# An antibody Fv against a Bifidobacterium nucleotidyltransferase family protein

The starting design was an antibody Fv modelled against a largely helical patch of a nucleotidyltransferase family protein from Bifidobacterium. All structures and binding outcomes here were computed, and none was tested experimentally.

Target: MTIKLDNGKLASIVKQYGVAELYVFGSVARDEALPDSDVDLLYRLKPGATLGMLSRQQLIDDLQHLFGREVSLLSYDSLIRHAQKSRASRMFLEHITPDLIRIV

Starting design: VH: EVKLEESGGGLVQPGGSMKLSCVASGIDFSEYLMSWVRQSPEKGLEWVAEILKKFYNYATHYAASVKGRFTISRDDSKSSVYLQMNNLRPEDTGIYYCTTVNVRGDLRDYWGQGTSLTVSS VL: DIVLTQSPASLAVSLGQRATISCRASESLLDLGVNLLNWFQQRPGQPPKLLIYAASTLASGVPARFSGSGSGTDFSLNIHPMEEDDTAMYFCQQVKDYPYTFGGGTKLEIK

Co-folded model of the target and the binder:
């Protein structure tokens, strides 16, 4: 993984938003990232938690400050639901799954 | 060696019922979706039904021609997939294959030898 | 349901020559940047076997003389050079939308 993690700061940030799990995928997870590559993240919420549009953007902003890079943030549970009905979504999810690195 | 073995085919009257089974060996069965595909001289290859793995909540899908009459199910502890077929029609006649595909390593499909179903008076 | 139309229905090709089989879809098979069309070979008395996944990706163990091309609604399977073991039925399949569908098949023979 081509970024350094501050686990204490990261845990503090994601706790504010009801995030139970956070994963890195893509070029950062594969050690293939360029210095200005986006950080691709996949999140899962605690049961019963919600993440509205404003709170999601605030989380992205906080993670961007932490990593010093642009962040792309996807819902894991939403991706799983789409993959039940769409071969393309299922192929995407299965393509990234071996690369997932859990950071929360 | 991966092996898929279908069973349960035979002769049945229109309106009757039949249950097909397929037992898998040589793969981590619970990590695979499973499908039934049938073949007849009149219709060629027809996709029939599919059941996804536990990660996708065992979601099922059916061809329009069998929806409401056929039920796909699986038992991961027995490495088996099933096709319950009710209210059978002559057009359901054919060879039924169970099949799956590995897309996460060696890209390779697996098929059984097929089991024959004849729906006839 | 997405209809797949294969052509020709039957094709005879001399040993060593090129065979081309076409598959046309009633709607685009492109989804999230992937063309969701597969090709299968079925030799007499055998179940089908995957040749090409997602329009152009060769399945494991398939010789490089098989290739797939096309995008959207128009797809082709090429076999070059033609060999004796290639005598078979060939089917395209879409996996873009449920219910999945197959083409009607193409019988390929040595001339």
């Amino acid at each position: 993984m081509t970024i350094k993690l501050d686990n204490g700061k990261l845990a503090s940030i994601v706790k504010q938003y009801g995030v139970a799990e956070l994963y890195v995928f893509g070029s950062v997870a594969r050690d293939e990232a360029l210095p200005d590559s986006d950080v691709d993240l996949l999140y899962r919420l605690k049961p019963g938690a919600t993440l509205g549009m404003l709170s999601r953007q605030q989380l992205i902003d906080d993670l961007q400050h932490l990593f010093g890079r642009e962040v792309s943030l996807l819902s894991y549970d939403s991706l799983i639901r789409h993959a039940q009905k769409s071969r393309a979504s299922r192929m995407f999810l299965e393509h990234i799954t071996p690369d997932l690195i859990r950071i929360v | 060696e991966v092996k898929l073995e279908e069973s349960g085919g035979g002769l049945v009257q229109p309106g009757g019922s039949m249950k097909l089974s397929c037992v898998a060996s040589g793969i981590d069965f619970s990590e695979y979706l499973m499908s039934w595909v049938r073949q007849s001289p009149e219709k060629g290859l027809e996709w029939v039904a599919e059941i996804l793995k536990k990660f996708y909540n065992y979601a099922t899908h059916y061809a329009a021609s069998v929806k409401g009459r056929f039920t796909i199910s699986r038992d991961d502890s027995k490495s088996s997939v099933y096709l319950q077929m009710n209210n059978l029609r002559p057009e359901d006649t054919g060879i039924y294959y169970c099949t799956t595909v590995n897309v996460r390593g060696d890209l390779r499909d697996y098929w059984g030898q097929g089991t024959s179903l004849t729906v006839s008076s | 349901d997405i209809v797949l139309t294969q052509s020709p229905a039957s094709l005879a090709v001399s040993l060593g020559q090129r065979a081309t089989i076409s598959c046309r879809a009633s709607e685009s098979l492109l989804d999230l940047g992937v063309n969701l069309l597969n090709w299968f070979q079925q030799r007499p008395g055998q179940p089908p076997k995957l040749l090409i996944y997602a329009a152009s990706t060769l399945a494991s163990g398939v010789p490089a003389r098989f290739s797939g091309s096309g995008s959207g609604t128009d797809f082709s399977l090429n076999i070059h050079p033609m060999e004796e073991d290639d005598t078979a039925m060939y089917f395209c399949q879409q996996v873009k939308d449920y219910p999945y569908t197959f083409g009607g098949g193409t019988k390929l023979e040595i001339k």

Numbering is sequential along each chain, and residues not marked heavy or light belong to the target. In CDR-H2, heavy Phe55 and Tyr56 lay against a surface including Ile80, Gln84 and Leu93, while heavy Glu50 formed salt bridges with Arg87 and Arg90. CDR-L3 also met these arginines, and CDR-L1 covered Ala88 and Met91. Each mutant was compared with its parent, the best design up to that point.

## The edge of CDR-H2 and the light-chain face

The first mutant, heavy Asn57Gly, removed a CDR-H2 side chain that only grazed Gln84. Predicted binding was unchanged, and the parent was kept. Glycine still grazed Gln84, heavy Tyr56 gained packing on Glu94, and light Val34 left Met91. The amide apparently contributed little.

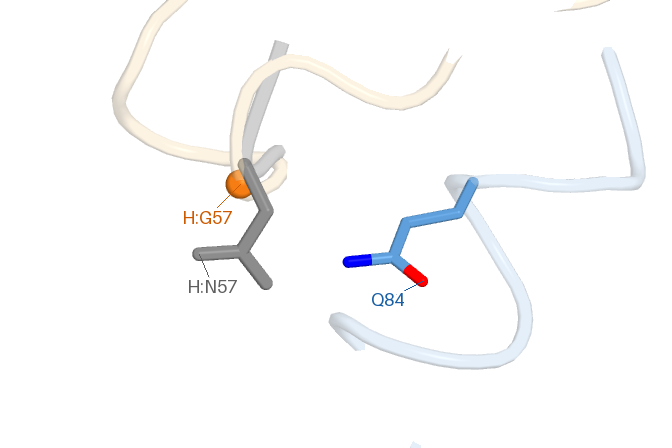
Heavy Asn57Gly beside target Gln84, with the old side chain in gray, the new in orange and target residues in blue. Here and below, any dashes link polar atoms that lie close in one sampled model; some don't hold up in repeat predictions, and the text doesn't count them.

Light Leu36Gly removed a CDR-L1 leucine that packed against Ala88 and Met91. Predicted binding was greatly reduced, and no reliable pose emerged. Glycine probably left this nonpolar patch uncovered and may have loosened the loop.

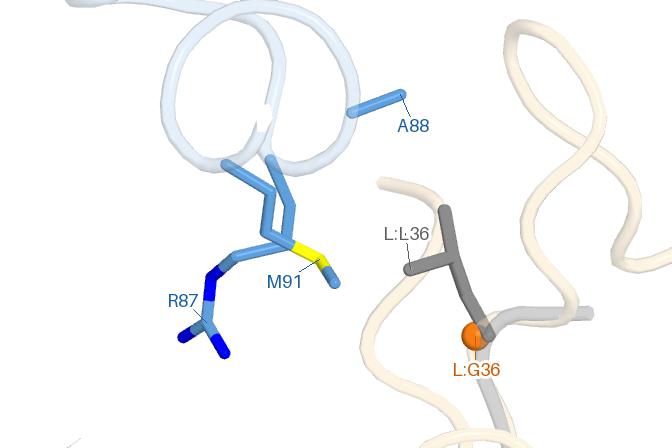
Light Leu36Gly, overlaid on the parent's pose, with target Arg87, Ala88 and Met91.

Light Leu36Arg replaced the same leucine with a long, charged side chain. This too sharply reduced predicted binding and left the pose uncertain. Arginine would put positive charge on a nonpolar patch beside Arg87. Both mutants were discarded, and together they suggested a need for hydrophobic bulk here.

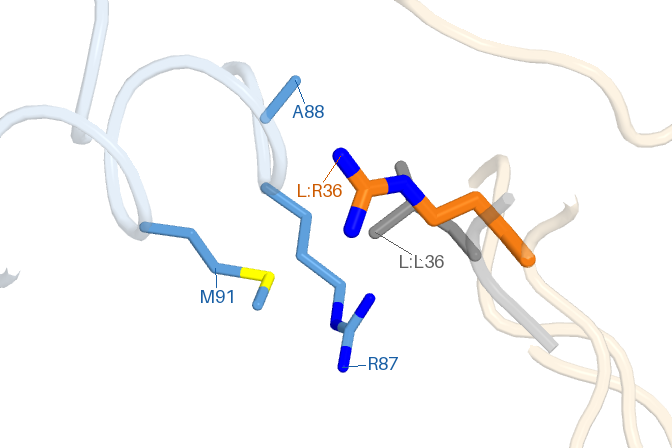
Light Leu36Arg with target Arg87, Ala88 and Met91.

Light Asp97Glu lengthened an acidic CDR-L3 residue that had no consistent contact with the target. Predicted binding improved, and this mutant became the parent. The glutamate made no lasting contact either, so the contacts did not explain the gain.

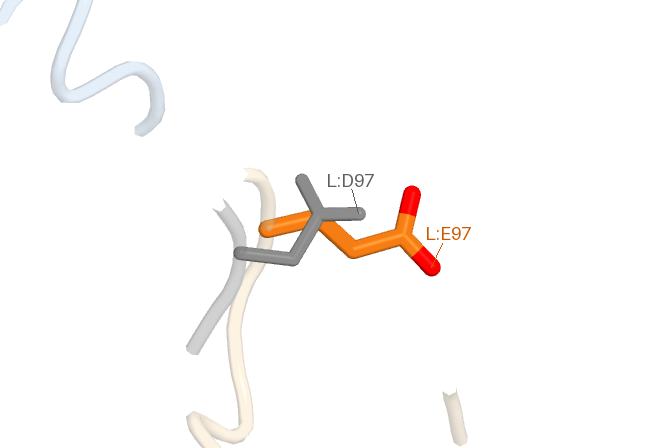
Light Asp97Glu, with no target residue close enough to be drawn.

In the framework, light Tyr53Met altered a residue that brushed Arg87 and Met91. The mutant showed reduced predicted binding and was set aside. Methionine made no stable contact, and light Tyr100 lost its hydrogen bond and packing with Arg87. The light Tyr53 ring may have helped hold that part of the interface in place.

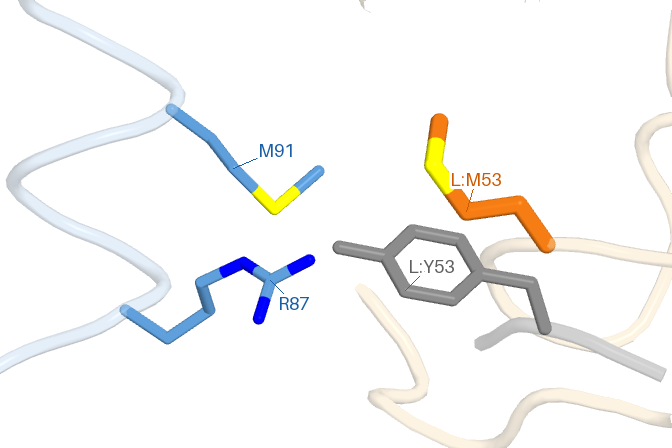
Light Tyr53Met near target Arg87 and Met91.

## CDR-H2 and the aromatic face of CDR-L3

Heavy Phe55Tyr added a hydroxyl to a ring packed against Ile80 and Leu93. Predicted binding fell steeply, so phenylalanine stayed. The tyrosine kept that packing and hydrogen-bonded to Tyr76, but heavy Tyr56 lost its packing on Gln84. Accommodating a polar tip on this hydrophobic surface may have shifted the loop, at a cost the new bond did not repay.

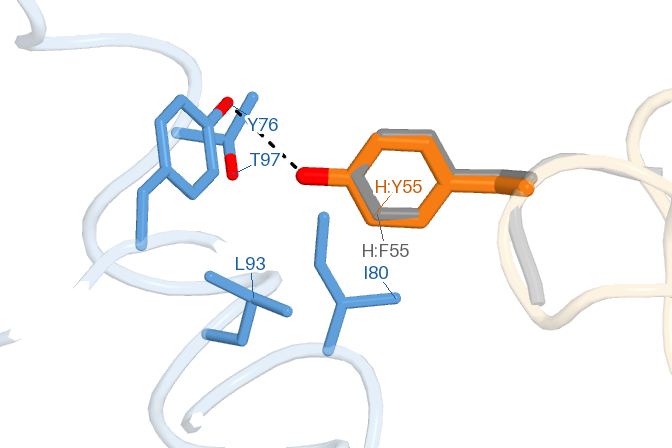
Heavy Phe55Tyr with target Tyr76, Ile80, Leu93 and Thr97.

Heavy Tyr56Phe made the reverse change next door. The tyrosine had packed on Ala83, Gln84, Arg90 and Glu94, hydrogen-bonding to Glu94 and, through its backbone, to Gln84. Predicted binding was reduced, and the mutation was dropped. Phenylalanine lay against Ala83, Arg90 and Leu93 but lost both Gln84 and Glu94, suggesting that the hydroxyl anchored the residue's position.

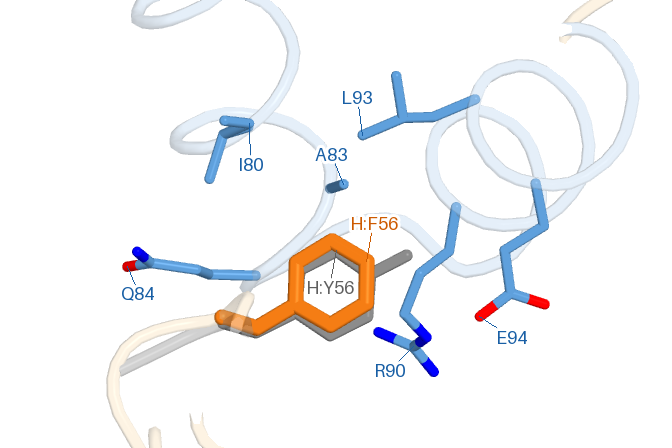
Heavy Tyr56Phe among target Ile80, Ala83, Gln84, Arg90, Leu93 and Glu94.

Heavy Lys53Ser shortened and neutralized a CDR-H2 residue in marginal contact with Glu94. The result was a large reduction in predicted binding, with no dependable pose, and lysine was retained. So faint a contact hardly accounted for this, although attraction between lysine and glutamate can act without close packing.

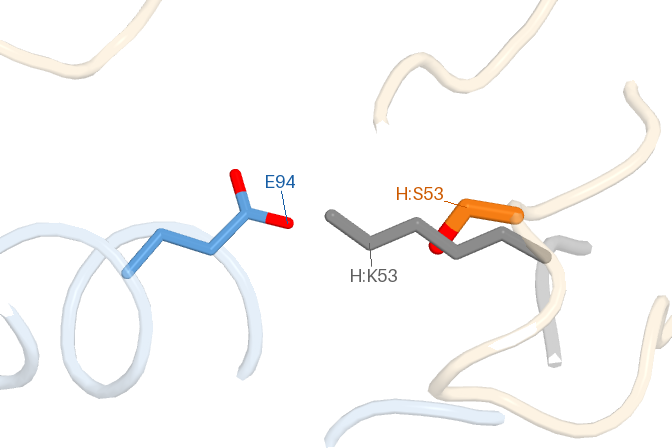
Heavy Lys53Ser near target Glu94.

Light Tyr98Trp enlarged a CDR-L3 residue that rested on Lys85 and hydrogen-bonded to Arg90. Predicted binding was much reduced, and the mutant, which could not be placed reliably, was abandoned. Tryptophan lacks the hydroxyl that likely accepted the bond from Arg90, and its larger ring may not have fitted.

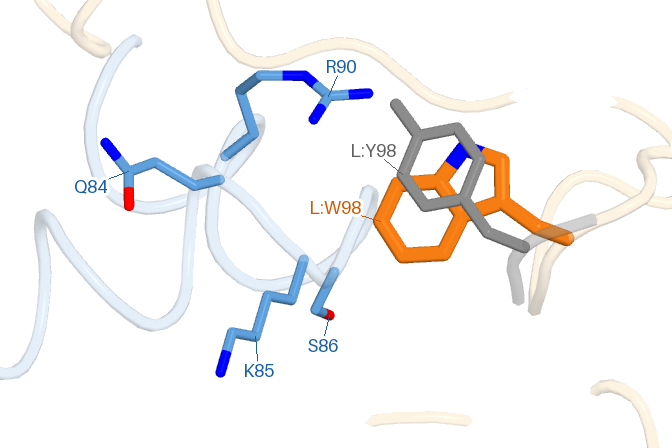
Light Tyr98Trp with target Gln84, Lys85, Ser86 and Arg90.

## The heavy-chain loops

Heavy Leu33Asp put an acid in place of a CDR-H1 leucine that just reached Arg87 and Arg90. With predicted binding improved, it joined light Asp97Glu in a new parent. The aspartate formed a salt bridge with Arg90. Elsewhere, heavy Glu50 regained a salt bridge with Arg87, heavy Lys53 formed one with Glu94, and heavy Val103 packed on Arg87. Negative charge probably suited this basic neighbourhood better than leucine had.

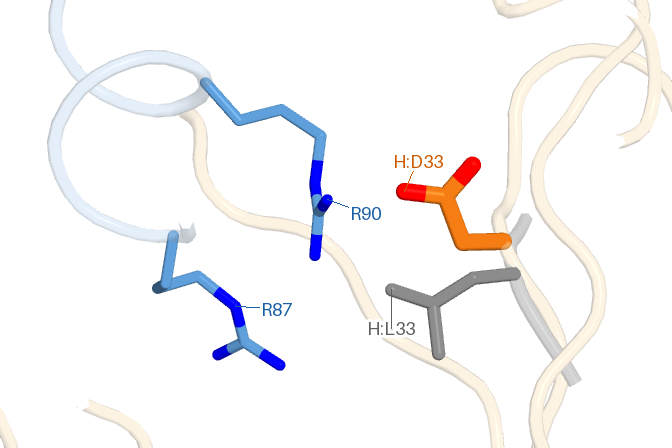
Heavy Leu33Asp facing target Arg87 and Arg90.

Heavy Arg108His changed a CDR-H3 residue with no persistent target contact. Predicted binding stayed level, and the parent stood. Histidine likewise failed to engage the target, consistent with a position outside the interface.

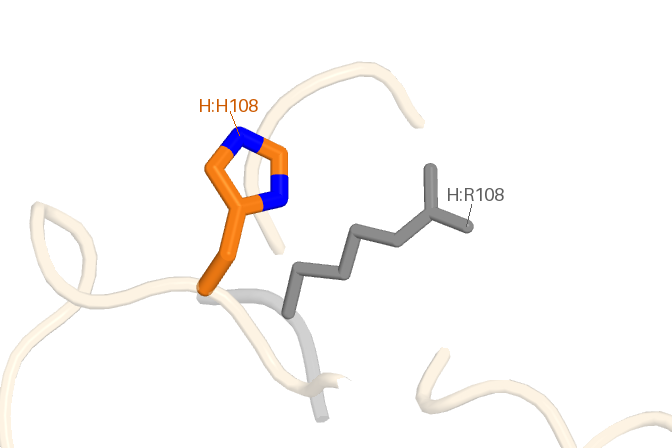
Heavy Arg108His, with no target residue within drawing range.

Heavy Leu52Arg introduced a charge where a CDR-H2 leucine had packed against Gln84 and Arg90. The mutation severely reduced predicted binding, gave no trustworthy pose and was rejected. Crowding and repulsion from Arg90 were plausible causes.

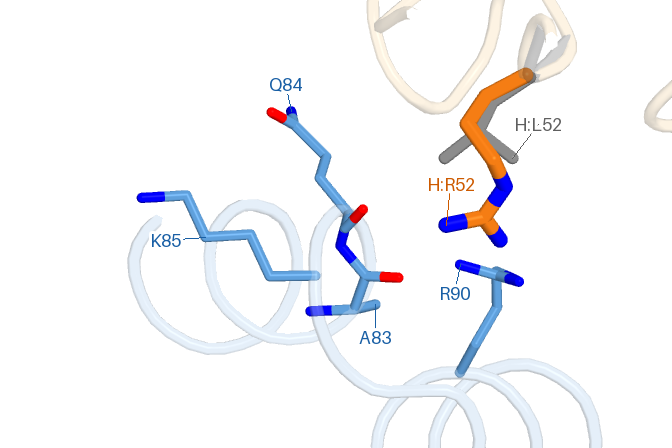
Heavy Leu52Arg, overlaid on the parent's pose, with target Ala83, Gln84, Lys85 and Arg90.

Heavy Lys53His revisited the lysine, which now formed a salt bridge with Glu94. Predicted binding was greatly reduced, and lysine again stayed. Histidine scarcely reached Glu94, and light Tyr100 lost its hydrogen bond to Arg87. Like serine, histidine is shorter and mostly uncharged, so this position seemed to need reach, positive charge or both.

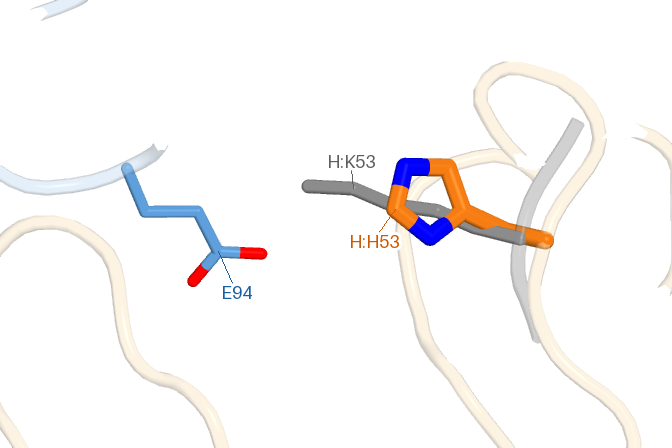
Heavy Lys53His near target Glu94.

Heavy Val103Ile added a carbon to a CDR-H3 residue nestled among Arg87, Arg90, Met91 and Glu94. Predicted binding did not change appreciably, and valine was kept. Isoleucine touched the same residues, while heavy Arg104 gained a salt bridge with Glu94 and light Tyr53 packed on Met91. Either branched side chain apparently filled the site adequately.

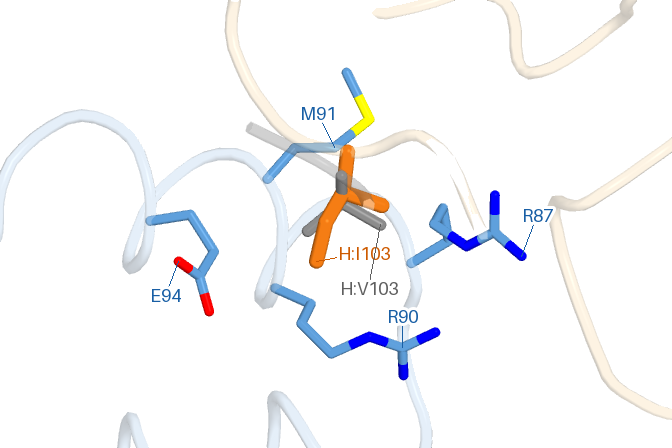
Heavy Val103Ile among target Arg87, Arg90, Met91 and Glu94.

Heavy Phe55Leu removed the aromatic ring, which in this parent lay against Tyr76, Ile80 and Leu93. Predicted binding was unchanged, so the parent remained. Leucine held only Ile80, and heavy Tyr56 exchanged its packing on Gln84 for Ile80. Because that Gln84 contact was also lost in heavy Phe55Tyr, its loss alone could not explain the earlier drop. A fully nonpolar side chain seemed to matter more than a ring.

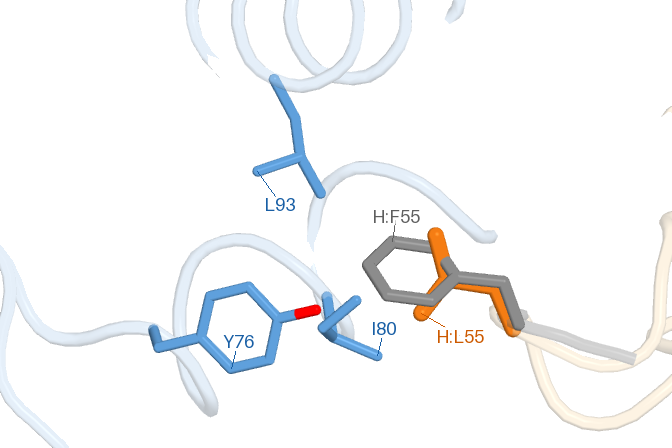
Heavy Phe55Leu with target Tyr76, Ile80 and Leu93.

Heavy Asp33Glu lengthened the acid paired with Arg90. It left predicted binding about the same and was not adopted. The glutamate lost the salt bridge and approached the like charge of Glu94. The benefit of an acid here may therefore have come from general charge complementarity, or from removing leucine, more than from that particular bridge.

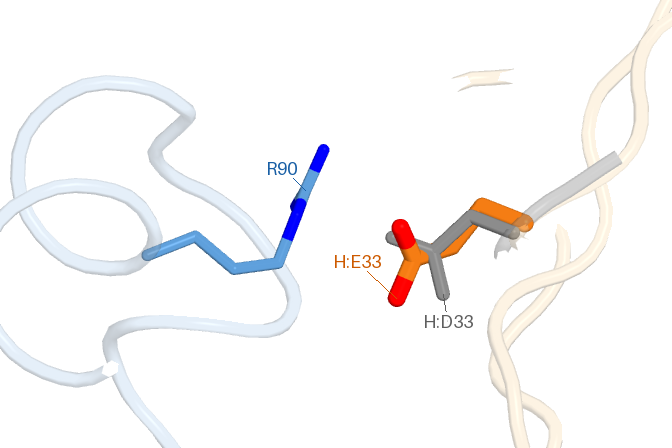
Heavy Asp33Glu near target Arg90.

## CDR-L1 and CDR-L3

Light Leu32Trp enlarged a CDR-L1 residue lying on Ala88 and Ser89. Predicted binding held steady, and leucine was retained. Tryptophan kept those contacts and extended to Leu79, His82 and Phe92. There was evidently room for bulk, but the wider footprint brought no predicted advantage.

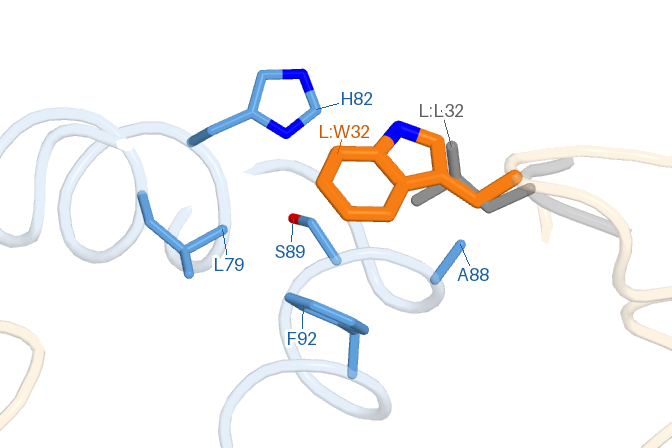
Light Leu32Trp with target Leu79, His82, Ala88, Ser89 and Phe92.

Light Tyr100Glu replaced a CDR-L3 tyrosine that packed on Arg87 and hydrogen-bonded to it. Predicted binding was unchanged, and the mutation was not carried forward. Glutamate formed a salt bridge with Arg87, which probably compensated for the lost ring and hydroxyl.

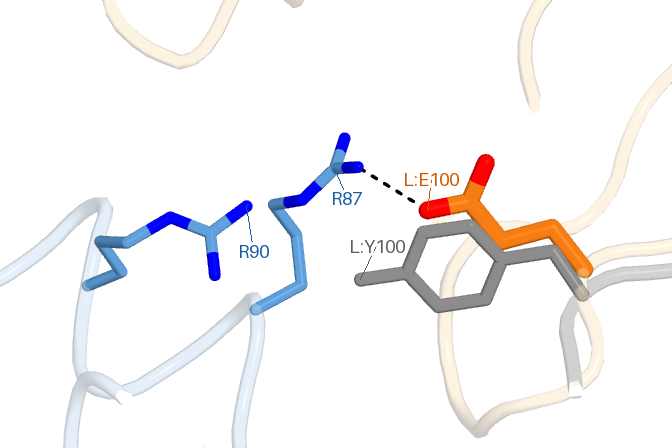
Light Tyr100Glu with target Arg87 and Arg90.

## The resulting interface

The best design carried light Asp97Glu and heavy Leu33Asp. Its interface was modelled with confidence, and its predicted binding was greatly improved over the start.

Final design: VH: EVKLEESGGGLVQPGGSMKLSCVASGIDFSEYDMSWVRQSPEKGLEWVAEILKKFYNYATHYAASVKGRFTISRDDSKSSVYLQMNNLRPEDTGIYYCTTVNVRGDLRDYWGQGTSLTVSS VL: DIVLTQSPASLAVSLGQRATISCRASESLLDLGVNLLNWFQQRPGQPPKLLIYAASTLASGVPARFSGSGSGTDFSLNIHPMEEDDTAMYFCQQVKEYPYTFGGGTKLEIK

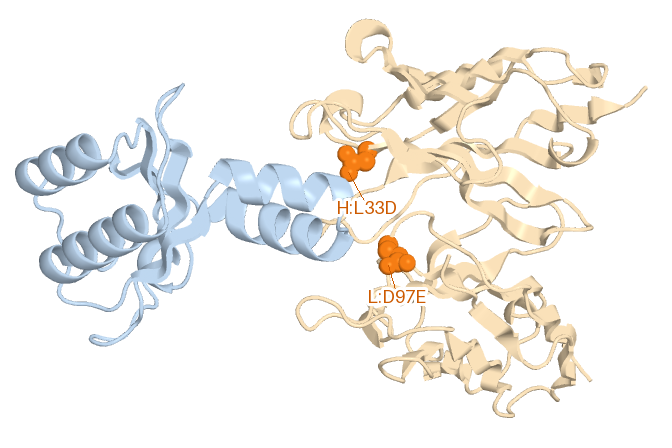
The final complex, with the target in pale blue, the binder in pale orange and the side chains that differ from the start as orange spheres.

The predictions favored acids and hydrogen-bond acceptors around Arg87 and Arg90: aspartate or glutamate at heavy 33, tyrosine at light 98, and tyrosine or glutamate at light 100, alongside the unvaried heavy Glu50. Glu94 was best met by heavy Lys53 and the hydroxyl of heavy Tyr56.

Around this charged centre, they favored nonpolar packing: leucine at heavy 52 and light 36, phenylalanine or leucine at heavy 55, and valine or isoleucine at heavy 103. Tyrosine was preferred to methionine at light 53, and glutamate to aspartate at light 97, the latter for no evident reason. Heavy 57, heavy 108 and light 32 tolerated the substitutions tried.

The predictions argued most strongly against arginine at heavy 52 or light 36, glycine at light 36, serine or histidine at heavy 53, a hydroxyl on heavy Phe55 and tryptophan at light 98. Added contacts alone did not ensure better predicted binding, and matching each side chain's charge and polarity to the surface it faced appeared to matter more.